# Reading an antibody interface on a haloarchaeal protein, one variant at a time

The surface covered by this antibody is a mix of greasy and charged. Two helical stretches supply most of it: one carries phenylalanine, leucine and acidic residues, and the other offers small alanines beside serine, lysine and aspartate. An exposed tryptophan sits to one side, and loops add lysine, arginine and proline. A good binder has to satisfy all of these at once.

The target is a DUF7344 domain-containing protein from Halobellus, and the binder is an antibody Fv, made of a heavy and a light variable domain. Every structure and every outcome here is a computed prediction, with no experiment behind it.

Target sequence: MVYSRNGADSSAERREDSEQLADDQLYQALASRTRRRLLFFLLDEKESTVETVATVLAGWNADETGSMSTAADRDKILLELSHNHLPRLEEAGLLSYDRQGGDLRIERLDPLLAALVSKSVDSERMPES

Starting design: VH: QVQLTESGPGLVAPSQSLSITCTVSGFSLTGYGVHWVRQPPGKGLEWLVVIRTSGKKYYNSALKSRLSISKDNSKSQVFLKMNSLQTDDTAMYYCARSLSFPYWGQGTTLTVSS VL: DIELTQSPATLSVTPGDSVSLSCRASQSVNGNLHWYQQKSHESPRLLIKYIIALDSGIPSRFSGSGSGTDFTLSINSVETEDFGMYFCQQDQSHPYTFGGGTKLEIK

In silico complex, binder last:
């Protein structure tokens, strides 16, 4: 079969979603530093929880500023994840988010997307002193 | 500056137990997992175990019965223990930071010999 | 376990040659395929992550390609510092596994 892009073409509507995702939803999902870091973390972990991600991101922010991470910093990030970032990433088809348990699992990402996210986070971790 | 440093006993007799410590700096163990990988002399790399940020652990199934891993976030240390050592456990032991292993320690050599 | 098979085992070249190293996975790794260089008496060094992304500081003469189960590391115009071992590695599923390596040596 010559379905180069639609390997699982038992579901014709998936082609349209995939193309639209590459154009609009993908760019919107990647427009946030927080969402890029979240995706990068999950690429390795495969699954995690909202609480763990909030703690990791708070720690990464503290590392950048040379400051201490506080419970308030983590709680603020937790709210942003729950109300903004995770719904956006889920809608874009990039992860699964179980709101009741707080469980997160990365979806299969195109290798180009994974490479982009990885390089983006690497660039951010080259601090200017 | 990200750095990982392994320290261990060097020489151990067969049937004894090994303890190796990975001391990290330049990142927090609450933000990154740490993996252990070994390399027998002149041979390839073998992944052993990871301890993730949450403390969750995953083991190479072939070695699971002999391995344990733990960490102390406040001391920036990860501890690998291996029981029932045999001569074919002789290898260089590395720790490496998670997220595609961009940072490795120098490694510490373990020789298992009487 | 996902088995990674690298070929050739040894590749003898003259500086300036261009080469390709193969890595084949026993099942799909969903883009979670990375390449490392290891020189004598040194720790492994990450070269390429997620098939195509050069790690920071890696020369542009290195490139990666592939999909599904078949992956290639290419070095355009090999330099003397490039001689050593090259390993592919997957982190799609536990246990993480490495290929057996390809030795790149001077002809």
């Amino acid at each position: 079969m010559v379905y180069s892009r639609n390997g699982a073409d038992s579901s014709a509507e998936r082609r349209e979603d995939s193309e639209q995702l590459a154009d609009d939803q993908l760019y919107q999902a990647l427009a946030s530093r927080t969402r890029r870091r979240l995706l990068f973390f999950l690429l390795d972990e495969k699954e995690s929880t909202v609480e763990t991600v909030a703690t990791v991101l708070a720690g990464w922010n503290a590392d950048e500023t040379g400051s201490m991470s506080t419970a308030a910093d983590r709680d603020k990030i937790l709210l942003e994840l729950s109300h903004n970032h995770l719904p956006r990433l889920e809608e874009a088809g990039l992860l699964s988010y179980d709101r009741q348990g707080g469980d997160l699992r990365i979806e299969r990402l195109d290798p180009l997307l994974a490479a982009l996210v990885s390089k983006s986070v690497d660039s951010e971790r080259m601090p200017e002193s | 500056q990200v750095q990982l440093t392994e320290s261990g006993p060097g020489l151990v007799a067969p049937s004894q137990s090994l303890s190796i410590t990975c001391t990290v700096s330049g990142f927090s163990l609450t933000g990154y997992g740490v993996h252990w990988v070994r390399q027998p002399p002149g041979k390839g790399l073998e992944w052993l175990v990871v301890i993730r940020t949450s403390g969750k652990k995953y083991y190479n199934s072939a070695l699971k019965s002999r391995l344990s891993i733990s960490k102390d976030n406040s001391k920036s240390q990860v501890f690998l223990k291996m029981n029932s050592l045999q001569t074919d456990d002789t290898a260089m032991y590395y720790c490496a930071r998670s997220l595609s292993f961009p940072y490795w320690g120098q490694g510490t050599t373990l020789t298992v010999s009487s | 376990d996902i088995e990674l098979t690298q070929s050739p085992a040894t590749l003898s070249v003259t500086p300036g040659d261009s080469v390709s190293l193969s890595c084949r996975a026993s099942q799909s790794v969903n883009g979670n395929l990375h390449w490392y260089q290891q020189k004598s008496h040194e720790s492994p060094r990450l070269l390429i992550k997620y098939i195509i992304a050069l790690d920071s500081g890696i020369p542009s003469r290195f490139s990666g390609s592939g999909s599904g189960t078949d992956f290639t590391l290419s070095i355009n115009s090999v330099e003397t510092e490039d001689f050593g071992m090259y390993f592919c590695q997957q982190d799609q599923s536990h246990p993480y596994t490495f290929g057996g390596g390809t030795k790149l040596e001077i002809k």

Numbering runs sequentially along each chain. In the starting model, the heavy chain worked around target Trp60, Asp44 and Glu45. Heavy Tyr32 lay against Trp60, heavy Arg52 formed salt bridges with both acids, and heavy Leu99 covered Phe40 and Asp44. The light chain took the other side, with light Tyr50 over Leu43, Ala114, Ala115 and Ser118, and light Lys49 paired with Asp122. One feature looked awkward: light Asp91 sat close to target Asp44, negative beside negative.

Each variant below is compared with the reference, meaning the best design up to that point.

## 1. Heavy Gly31 to Leu, light Asp91 to Lys

This variant changed one residue in CDR-H1 and one in CDR-L3, and predicted binding was greatly improved. Heavy Gly31 had offered only a backbone hydrogen bond to target Trp60; Leu31 instead covered Val56, Gly59 and Trp60. Light Lys91 replaced a like-charge clash with a salt bridge to Asp44, keeping its backbone hydrogen bond to Lys46. Added greasy contact and reversed charge probably both suit this surface, though the variant cannot divide the credit. Both mutations entered the reference.

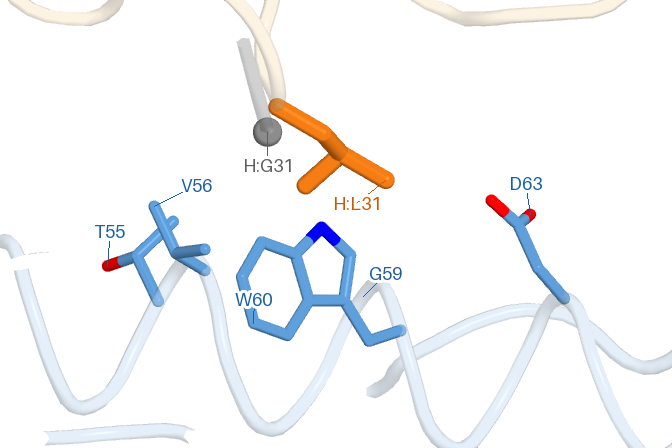
Heavy Gly31 to Leu beside target Val56, Gly59 and Trp60, with the old side chain in gray, the new one in orange and the target's residues in blue. The close-ups each come from a single predicted structure, whose polar contacts are dashed; the description keeps to bonds found in a majority of the models.

## 2. Light Tyr50 to Ala, light Gln92 to Trp

Both mutations fell in the light chain, at CDR-L2 and CDR-L3. The calculation strongly disfavored the pair, and the reference stayed. Tyr50 had been a broad contact, resting on target Leu43, Ala114, Ala115 and Ser118, while Gln92 only grazed Lys46. The model could not place either new residue reliably, so there are no new contacts to read. Alanine is much smaller than tyrosine and probably could not fill the same space, but the tryptophan may have contributed too.

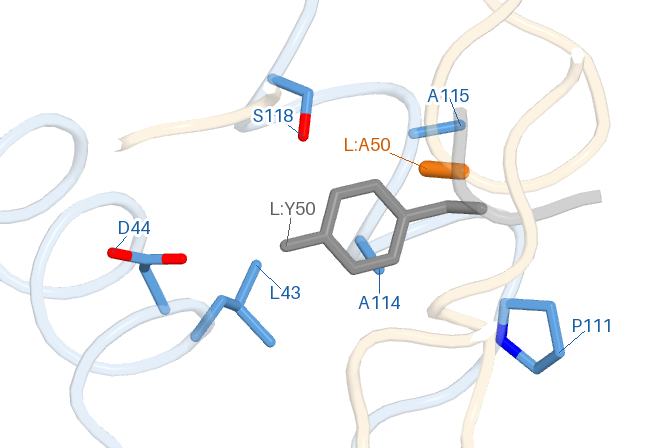
Light Tyr50 to Ala, shown with target Leu43, Ala114, Ala115 and Ser118.

## 3. Heavy Tyr32 to Glu, light Gly31 to Arg

Here a CDR-H1 tyrosine became acidic and a CDR-L1 glycine became a long, positive side chain. By the model, the variant was far less likely to bind, and it was dropped. Tyr32 had stacked its bulk against target Trp60, and light Gly31 had just brushed Pro111. Neither replacement was positioned with confidence. Trading an aromatic ring for a charge beside tryptophan is a plausible cause, but the arginine changed at the same time.

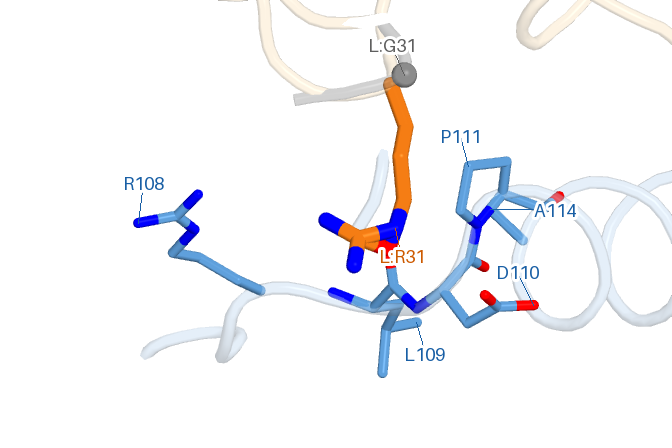
Light Gly31 to Arg, near target Arg108 and Pro111.

## 4. Heavy Tyr32 to Gly, heavy Ser100 to Ile

Tyr32 changed again, this time to glycine, alongside a CDR-H3 serine turned into isoleucine. Predicted affinity fell steeply, so the reference held. Gly32 had no steady contact with the target, whereas Tyr32 had covered Trp60. Ile100 did gain contact with Phe40, and heavy Ser98 picked up a hydrogen bond to Asp44. Against that, heavy Arg52 lost its salt bridge to Asp44, and heavy Leu99 lost its contacts with Asp44 and Trp60. The new greasy contact apparently did not make up for the losses.

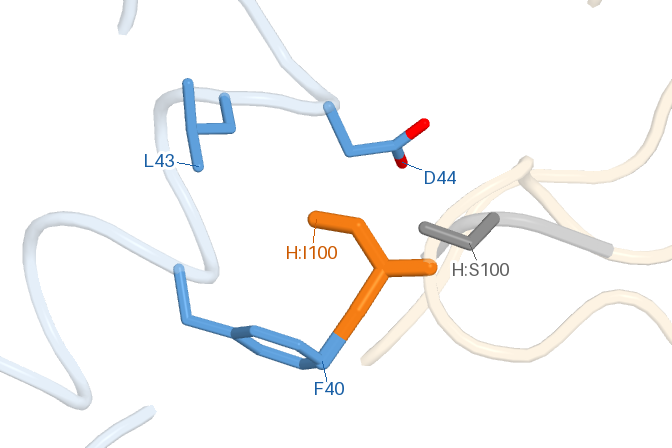
Heavy Ser100 to Ile, close to target Phe40 and Asp44.

## 5. Heavy Leu99 to Tyr, light Tyr50 to Ile

This variant put a tyrosine in CDR-H3 and took one out of CDR-L2. Computed binding went down by a large margin, and neither mutation was kept. In the reference, Leu99 touched target Phe40, Phe41, Asp44 and Trp60 and made a backbone hydrogen bond to Asp44. Tyr99 kept those side-chain neighbors and added Glu45, but the backbone bond disappeared. Light Ile50 reached only Ala114. The smaller footprint at light 50 may matter, though the two effects cannot be separated.

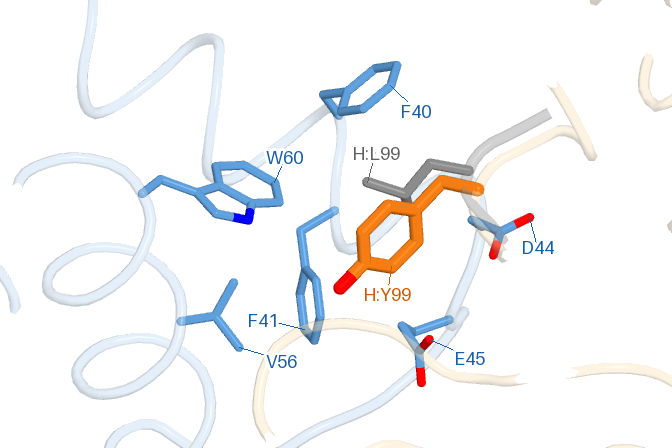
Heavy Leu99 to Tyr among target Phe40, Phe41, Asp44, Glu45 and Trp60.

## 6. Heavy Arg97 to Trp, light Ala53 to Phe

Two large aromatic residues came in, one in CDR-H3 and one in CDR-L2. The outcome was a severe drop in predicted binding, leaving the reference as it was. Arg97 had sat near target Arg125, like charge facing like charge, and light Ala53 had rested on Ala115. The model gave no trustworthy position for either aromatic. Removing the arginine also removed a repulsion, so the contacts alone do not explain the result; the added bulk is one possibility.

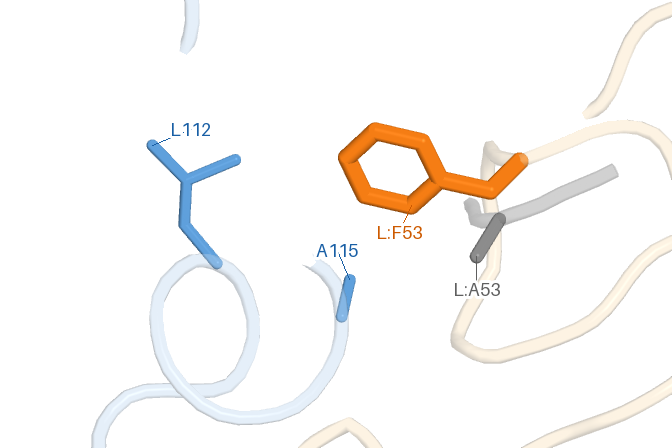
Light Ala53 to Phe, facing target Leu112 and Ala115.

## 7. Heavy Ser28 to Pro, heavy Leu31 to Asp

Both mutations lay in CDR-H1. The variant was strongly disfavored by the calculation and was not carried forward. Ser28 had no steady contact with the target, but Leu31 covered Val56, Gly59 and Trp60. Neither Pro28 nor Asp31 was placed with any certainty. A charged aspartate is a poor substitute for leucine over a greasy patch, which offers a likely reason, though the proline could have disturbed the loop as well.

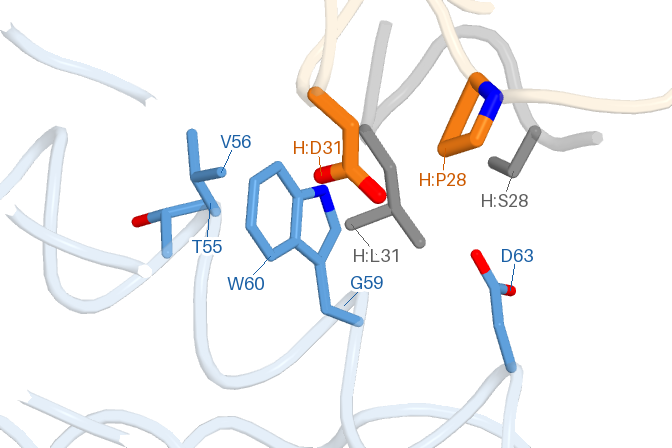
Heavy Leu31 to Asp and heavy Ser28 to Pro, with target Val56, Gly59 and Trp60.

## 8. Heavy Leu99 to Ile, light Asp55 to Asn

Leucine became its close relative isoleucine in CDR-H3, and a CDR-L2 aspartate lost its charge. Even so, predicted affinity fell sharply, and the reference remained. Ile99 touched the same four target residues as before, Phe40, Phe41, Asp44 and Trp60, but the backbone hydrogen bond to Asp44 was gone. Light Asn55 only grazed Asp122, where Asp55 had been an unfavorable like charge. The lost backbone bond is the clearest difference, yet it seems small beside so large a fall.

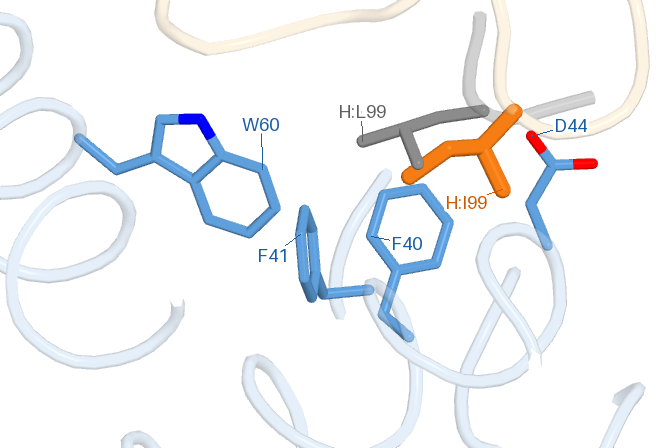
Heavy Leu99 to Ile against target Phe40, Phe41, Asp44 and Trp60.

## 9. Heavy Leu31 to Asp, light Lys91 to Asp

Aspartate went into both positions, one in CDR-H1 and the other in CDR-L3. By the model, this variant was much less likely to bind, so nothing changed in the reference. Leu31 had covered Val56, Gly59 and Trp60, while Lys91 had paired with target Asp44. No reliable contacts were seen for either aspartate. The simplest reading is that a greasy contact and a charge match were both given up, with negative charge returned beside Asp44.

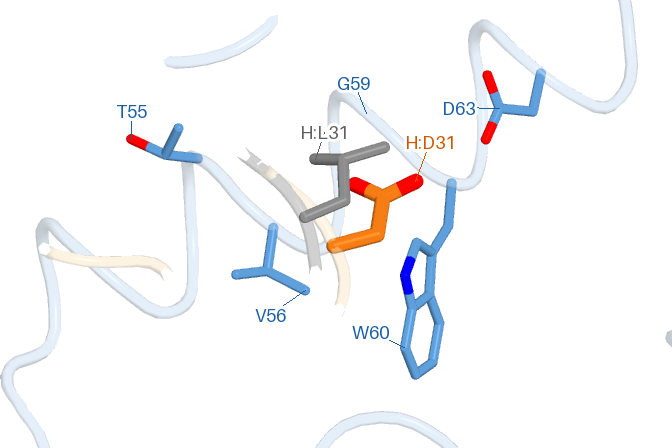
Heavy Leu31 to Asp at target Val56, Gly59 and Trp60.

## 10. Light Gly31 to Arg, light Tyr96 to Leu

The CDR-L1 arginine came back, now with a CDR-L3 tyrosine changed to leucine. Predicted binding was again heavily reduced, and the reference stood. In the reference, Gly31 and Tyr96 were both light contacts, grazing target Pro111 and Asp44 respectively. Neither new side chain was confidently placed. With so little contact to lose, the explanation is thin; a bulky positive residue near target Arg108 may be unwelcome.

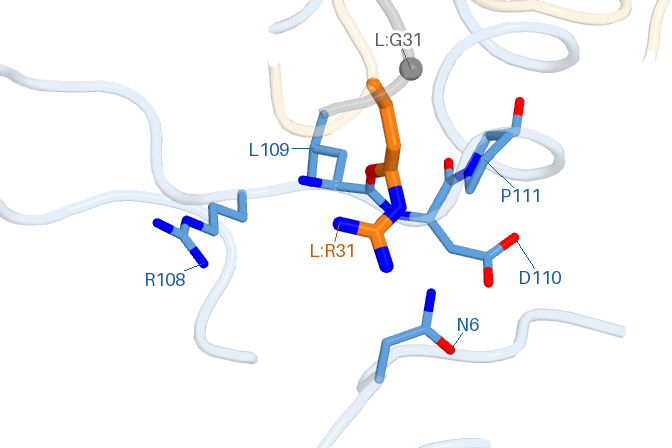
Light Gly31 to Arg, alongside target Arg108 and Pro111.

## 11. Heavy Arg52 to Tyr, light Tyr50 to Thr

This variant removed a positive charge from CDR-H2 and shrank the CDR-L2 tyrosine. It was predicted to bind less well, a plain step down, and was set aside. Arg52 had formed salt bridges with Asp44 and Glu45; Tyr52 kept contact with Glu45 but could not pair charges. Light Thr50 held on to Ala114 and Ala115 while losing Leu43 and Ser118. Light Tyr96 gained a hydrogen bond to the backbone of Asp44. Lost charge pairing and lost bulk both fit the decline.

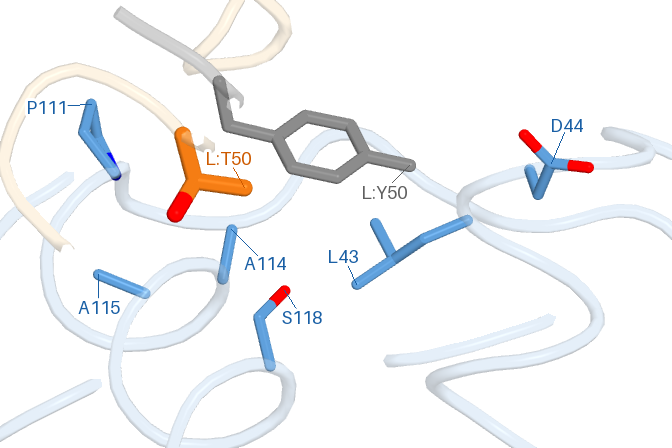
Light Tyr50 to Thr, with target Leu43, Ala114, Ala115 and Ser118.

## 12. Heavy Ser54 to Asp, light Gln92 to Glu

Each mutation introduced a negative charge, in CDR-H2 and CDR-L3. Computed binding went up, and both were carried into the reference. The direct contacts hardly moved: heavy residue 54 still just touched target Thr52, and light residue 92 still just touched Lys46. Nearby, heavy Arg52 exchanged its salt bridge to Asp44 for a side-chain hydrogen bond to the backbone of Glu45. A negative residue near Lys46 makes sense as charge matching, but the contacts leave much of the gain unexplained.

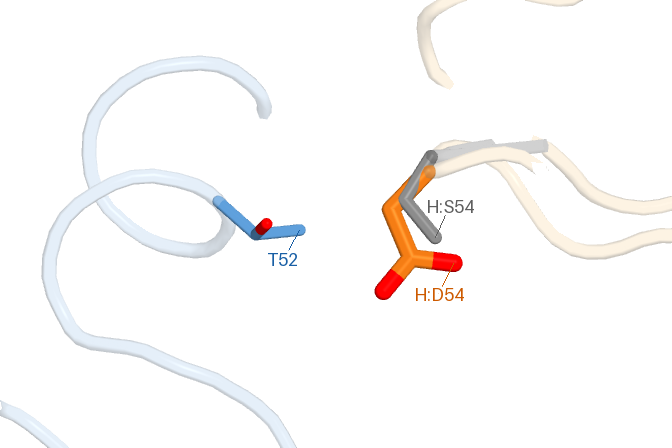
Heavy Ser54 to Asp, beside target Thr52.

## 13. Heavy Arg52 to Asn, light Ala53 to Ile

A shorter, neutral residue replaced the CDR-H2 arginine, and a larger greasy one replaced the CDR-L2 alanine. Predicted binding was essentially unchanged, and the reference was retained. Asn52 still touched target Glu45 but lost the salt bridge and the hydrogen bonds to the backbone of Glu45 and Glu47. In partial exchange, heavy Thr53 gained hydrogen bonds to Glu45, and light Ile53 reached Lys119 as well as Ala115. These gains may have offset the losses.

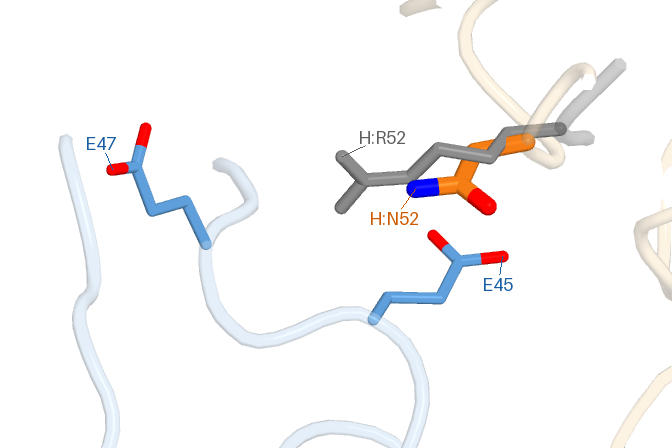
Heavy Arg52 to Asn, next to target Glu45 and Glu47.

## 14. Heavy Ser100 to Thr, light Gly31 to Ser

Two modest changes were made, in CDR-H3 and CDR-L1. The calculation favored the variant, and both mutations joined the reference. Heavy Thr100 kept the backbone hydrogen bond to target Asp44 that Ser100 had made. Light Ser31 settled against Pro111, where Gly31 had only grazed it. That slightly larger contact is the visible gain, although the threonine may also have helped.

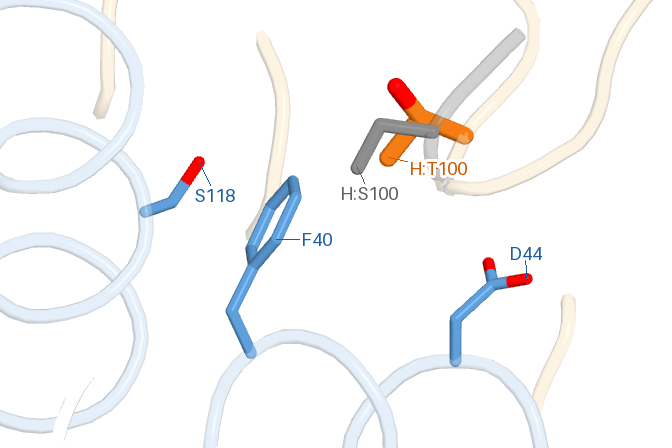
Heavy Ser100 to Thr, near target Asp44 and Phe40.

## 15. Heavy Leu99 to Ser, light Asn30 to Tyr

Leucine 99 became a small polar residue, while a CDR-L1 asparagine became aromatic. Predicted affinity dropped drastically, and the reference was untouched. Ser99 kept only Asp44, losing Phe40, Phe41, Trp60 and the backbone hydrogen bond. Heavy Tyr32 also lost its contact with Trp60. Light Tyr30, by contrast, held Arg108 much as Asn30 had. The contacts therefore point toward Ser99, too small and polar for this greasy pocket, without proving it.

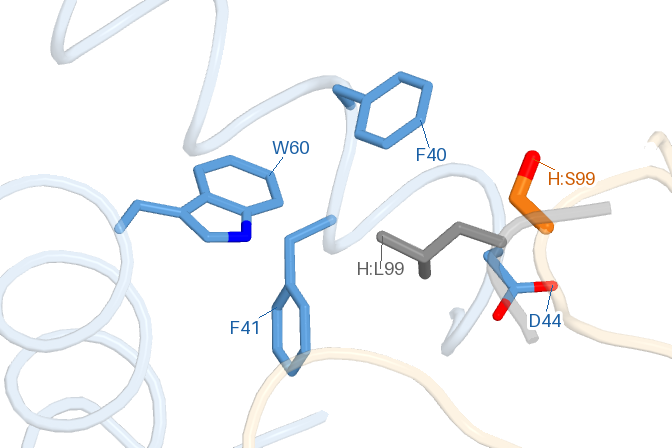
Heavy Leu99 to Ser by target Phe40, Phe41, Asp44 and Trp60.

## 16. Heavy Leu99 to Gly, light Ala53 to Glu

Position 99 lost its side chain altogether, and a CDR-L2 alanine became acidic. The variant was far less likely to bind, by the model, and was not adopted. Gly99 kept the backbone hydrogen bond to target Asp44 but none of the side-chain contacts. Light Glu53 still rested on Ala115 and Lys119. Two backbone hydrogen bonds vanished elsewhere, from heavy Thr100 to Asp44 and from light Leu54 to Lys119. Loss of the leucine's greasy surface is the likeliest reason.

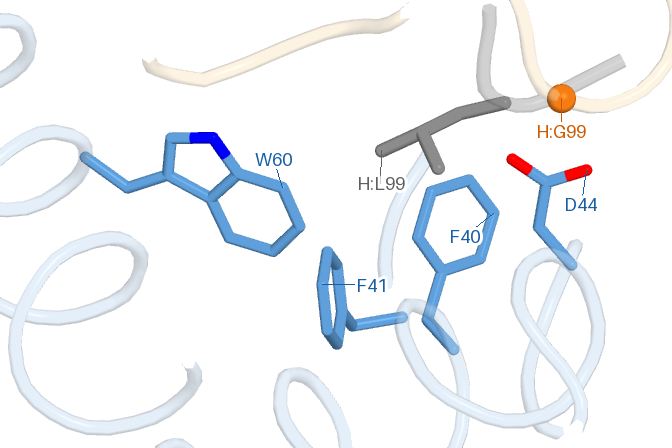
Heavy Leu99 to Gly, with target Phe40, Phe41, Asp44 and Trp60.

## The final design

The overall best was the reference set by the fourteenth variant. It carries heavy Gly31 to Leu, Ser54 to Asp and Ser100 to Thr, with light Gly31 to Ser, Asp91 to Lys and Gln92 to Glu. Its predicted binding is far better than that of the starting design.

Final design: VH: QVQLTESGPGLVAPSQSLSITCTVSGFSLTLYGVHWVRQPPGKGLEWLVVIRTDGKKYYNSALKSRLSISKDNSKSQVFLKMNSLQTDDTAMYYCARSLTFPYWGQGTTLTVSS VL: DIELTQSPATLSVTPGDSVSLSCRASQSVNSNLHWYQQKSHESPRLLIKYIIALDSGIPSRFSGSGSGTDFTLSINSVETEDFGMYFCQQKESHPYTFGGGTKLEIK

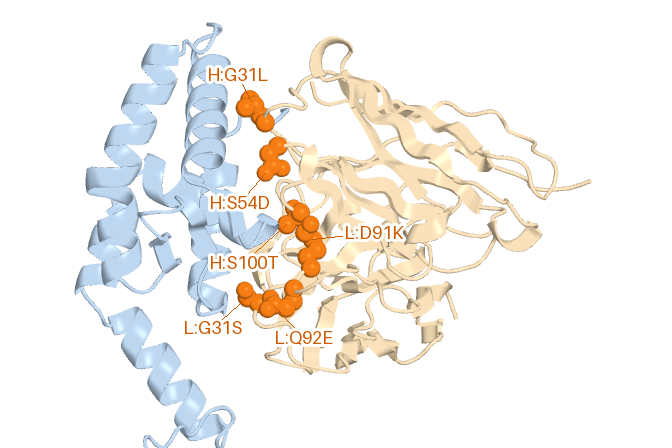
The whole final complex, with the target in pale blue, the binder in pale orange and the side chains that differ from the start as orange spheres.

## What this target wants from a binder

The predictions favor a greasy, aromatic heavy-chain grip around target Trp60 and Phe40. Heavy 99 looks best as leucine: tyrosine, isoleucine, serine and glycine all came with large losses, though always beside a second mutation. Heavy 31 favors leucine over aspartate, and heavy 32 favors tyrosine over glutamate or glycine, with the same caveat.

On the light chain, position 50 seems to want tyrosine's breadth across Leu43 and the alanine-lined helix, since alanine, isoleucine and threonine all accompanied declines. Position 31 appears to prefer something small: serine came with a gain, arginine twice with a steep fall. Position 53 is less clear. Isoleucine was tolerated, while phenylalanine and glutamate appeared only in poor variants that had other changes.

Charge should mirror the target. A positive residue at light 91 suits Asp44, and a negative one at light 92 suits Lys46, with which it forms a salt bridge in the final model. Heavy Arg52 pairs well with Glu45, but asparagine held level in one variant, so arginine may not be essential. What the predictions advise against is negative charge beside Asp44 or over the Trp60 patch, and trimming the large side chains that cover the greasy surface.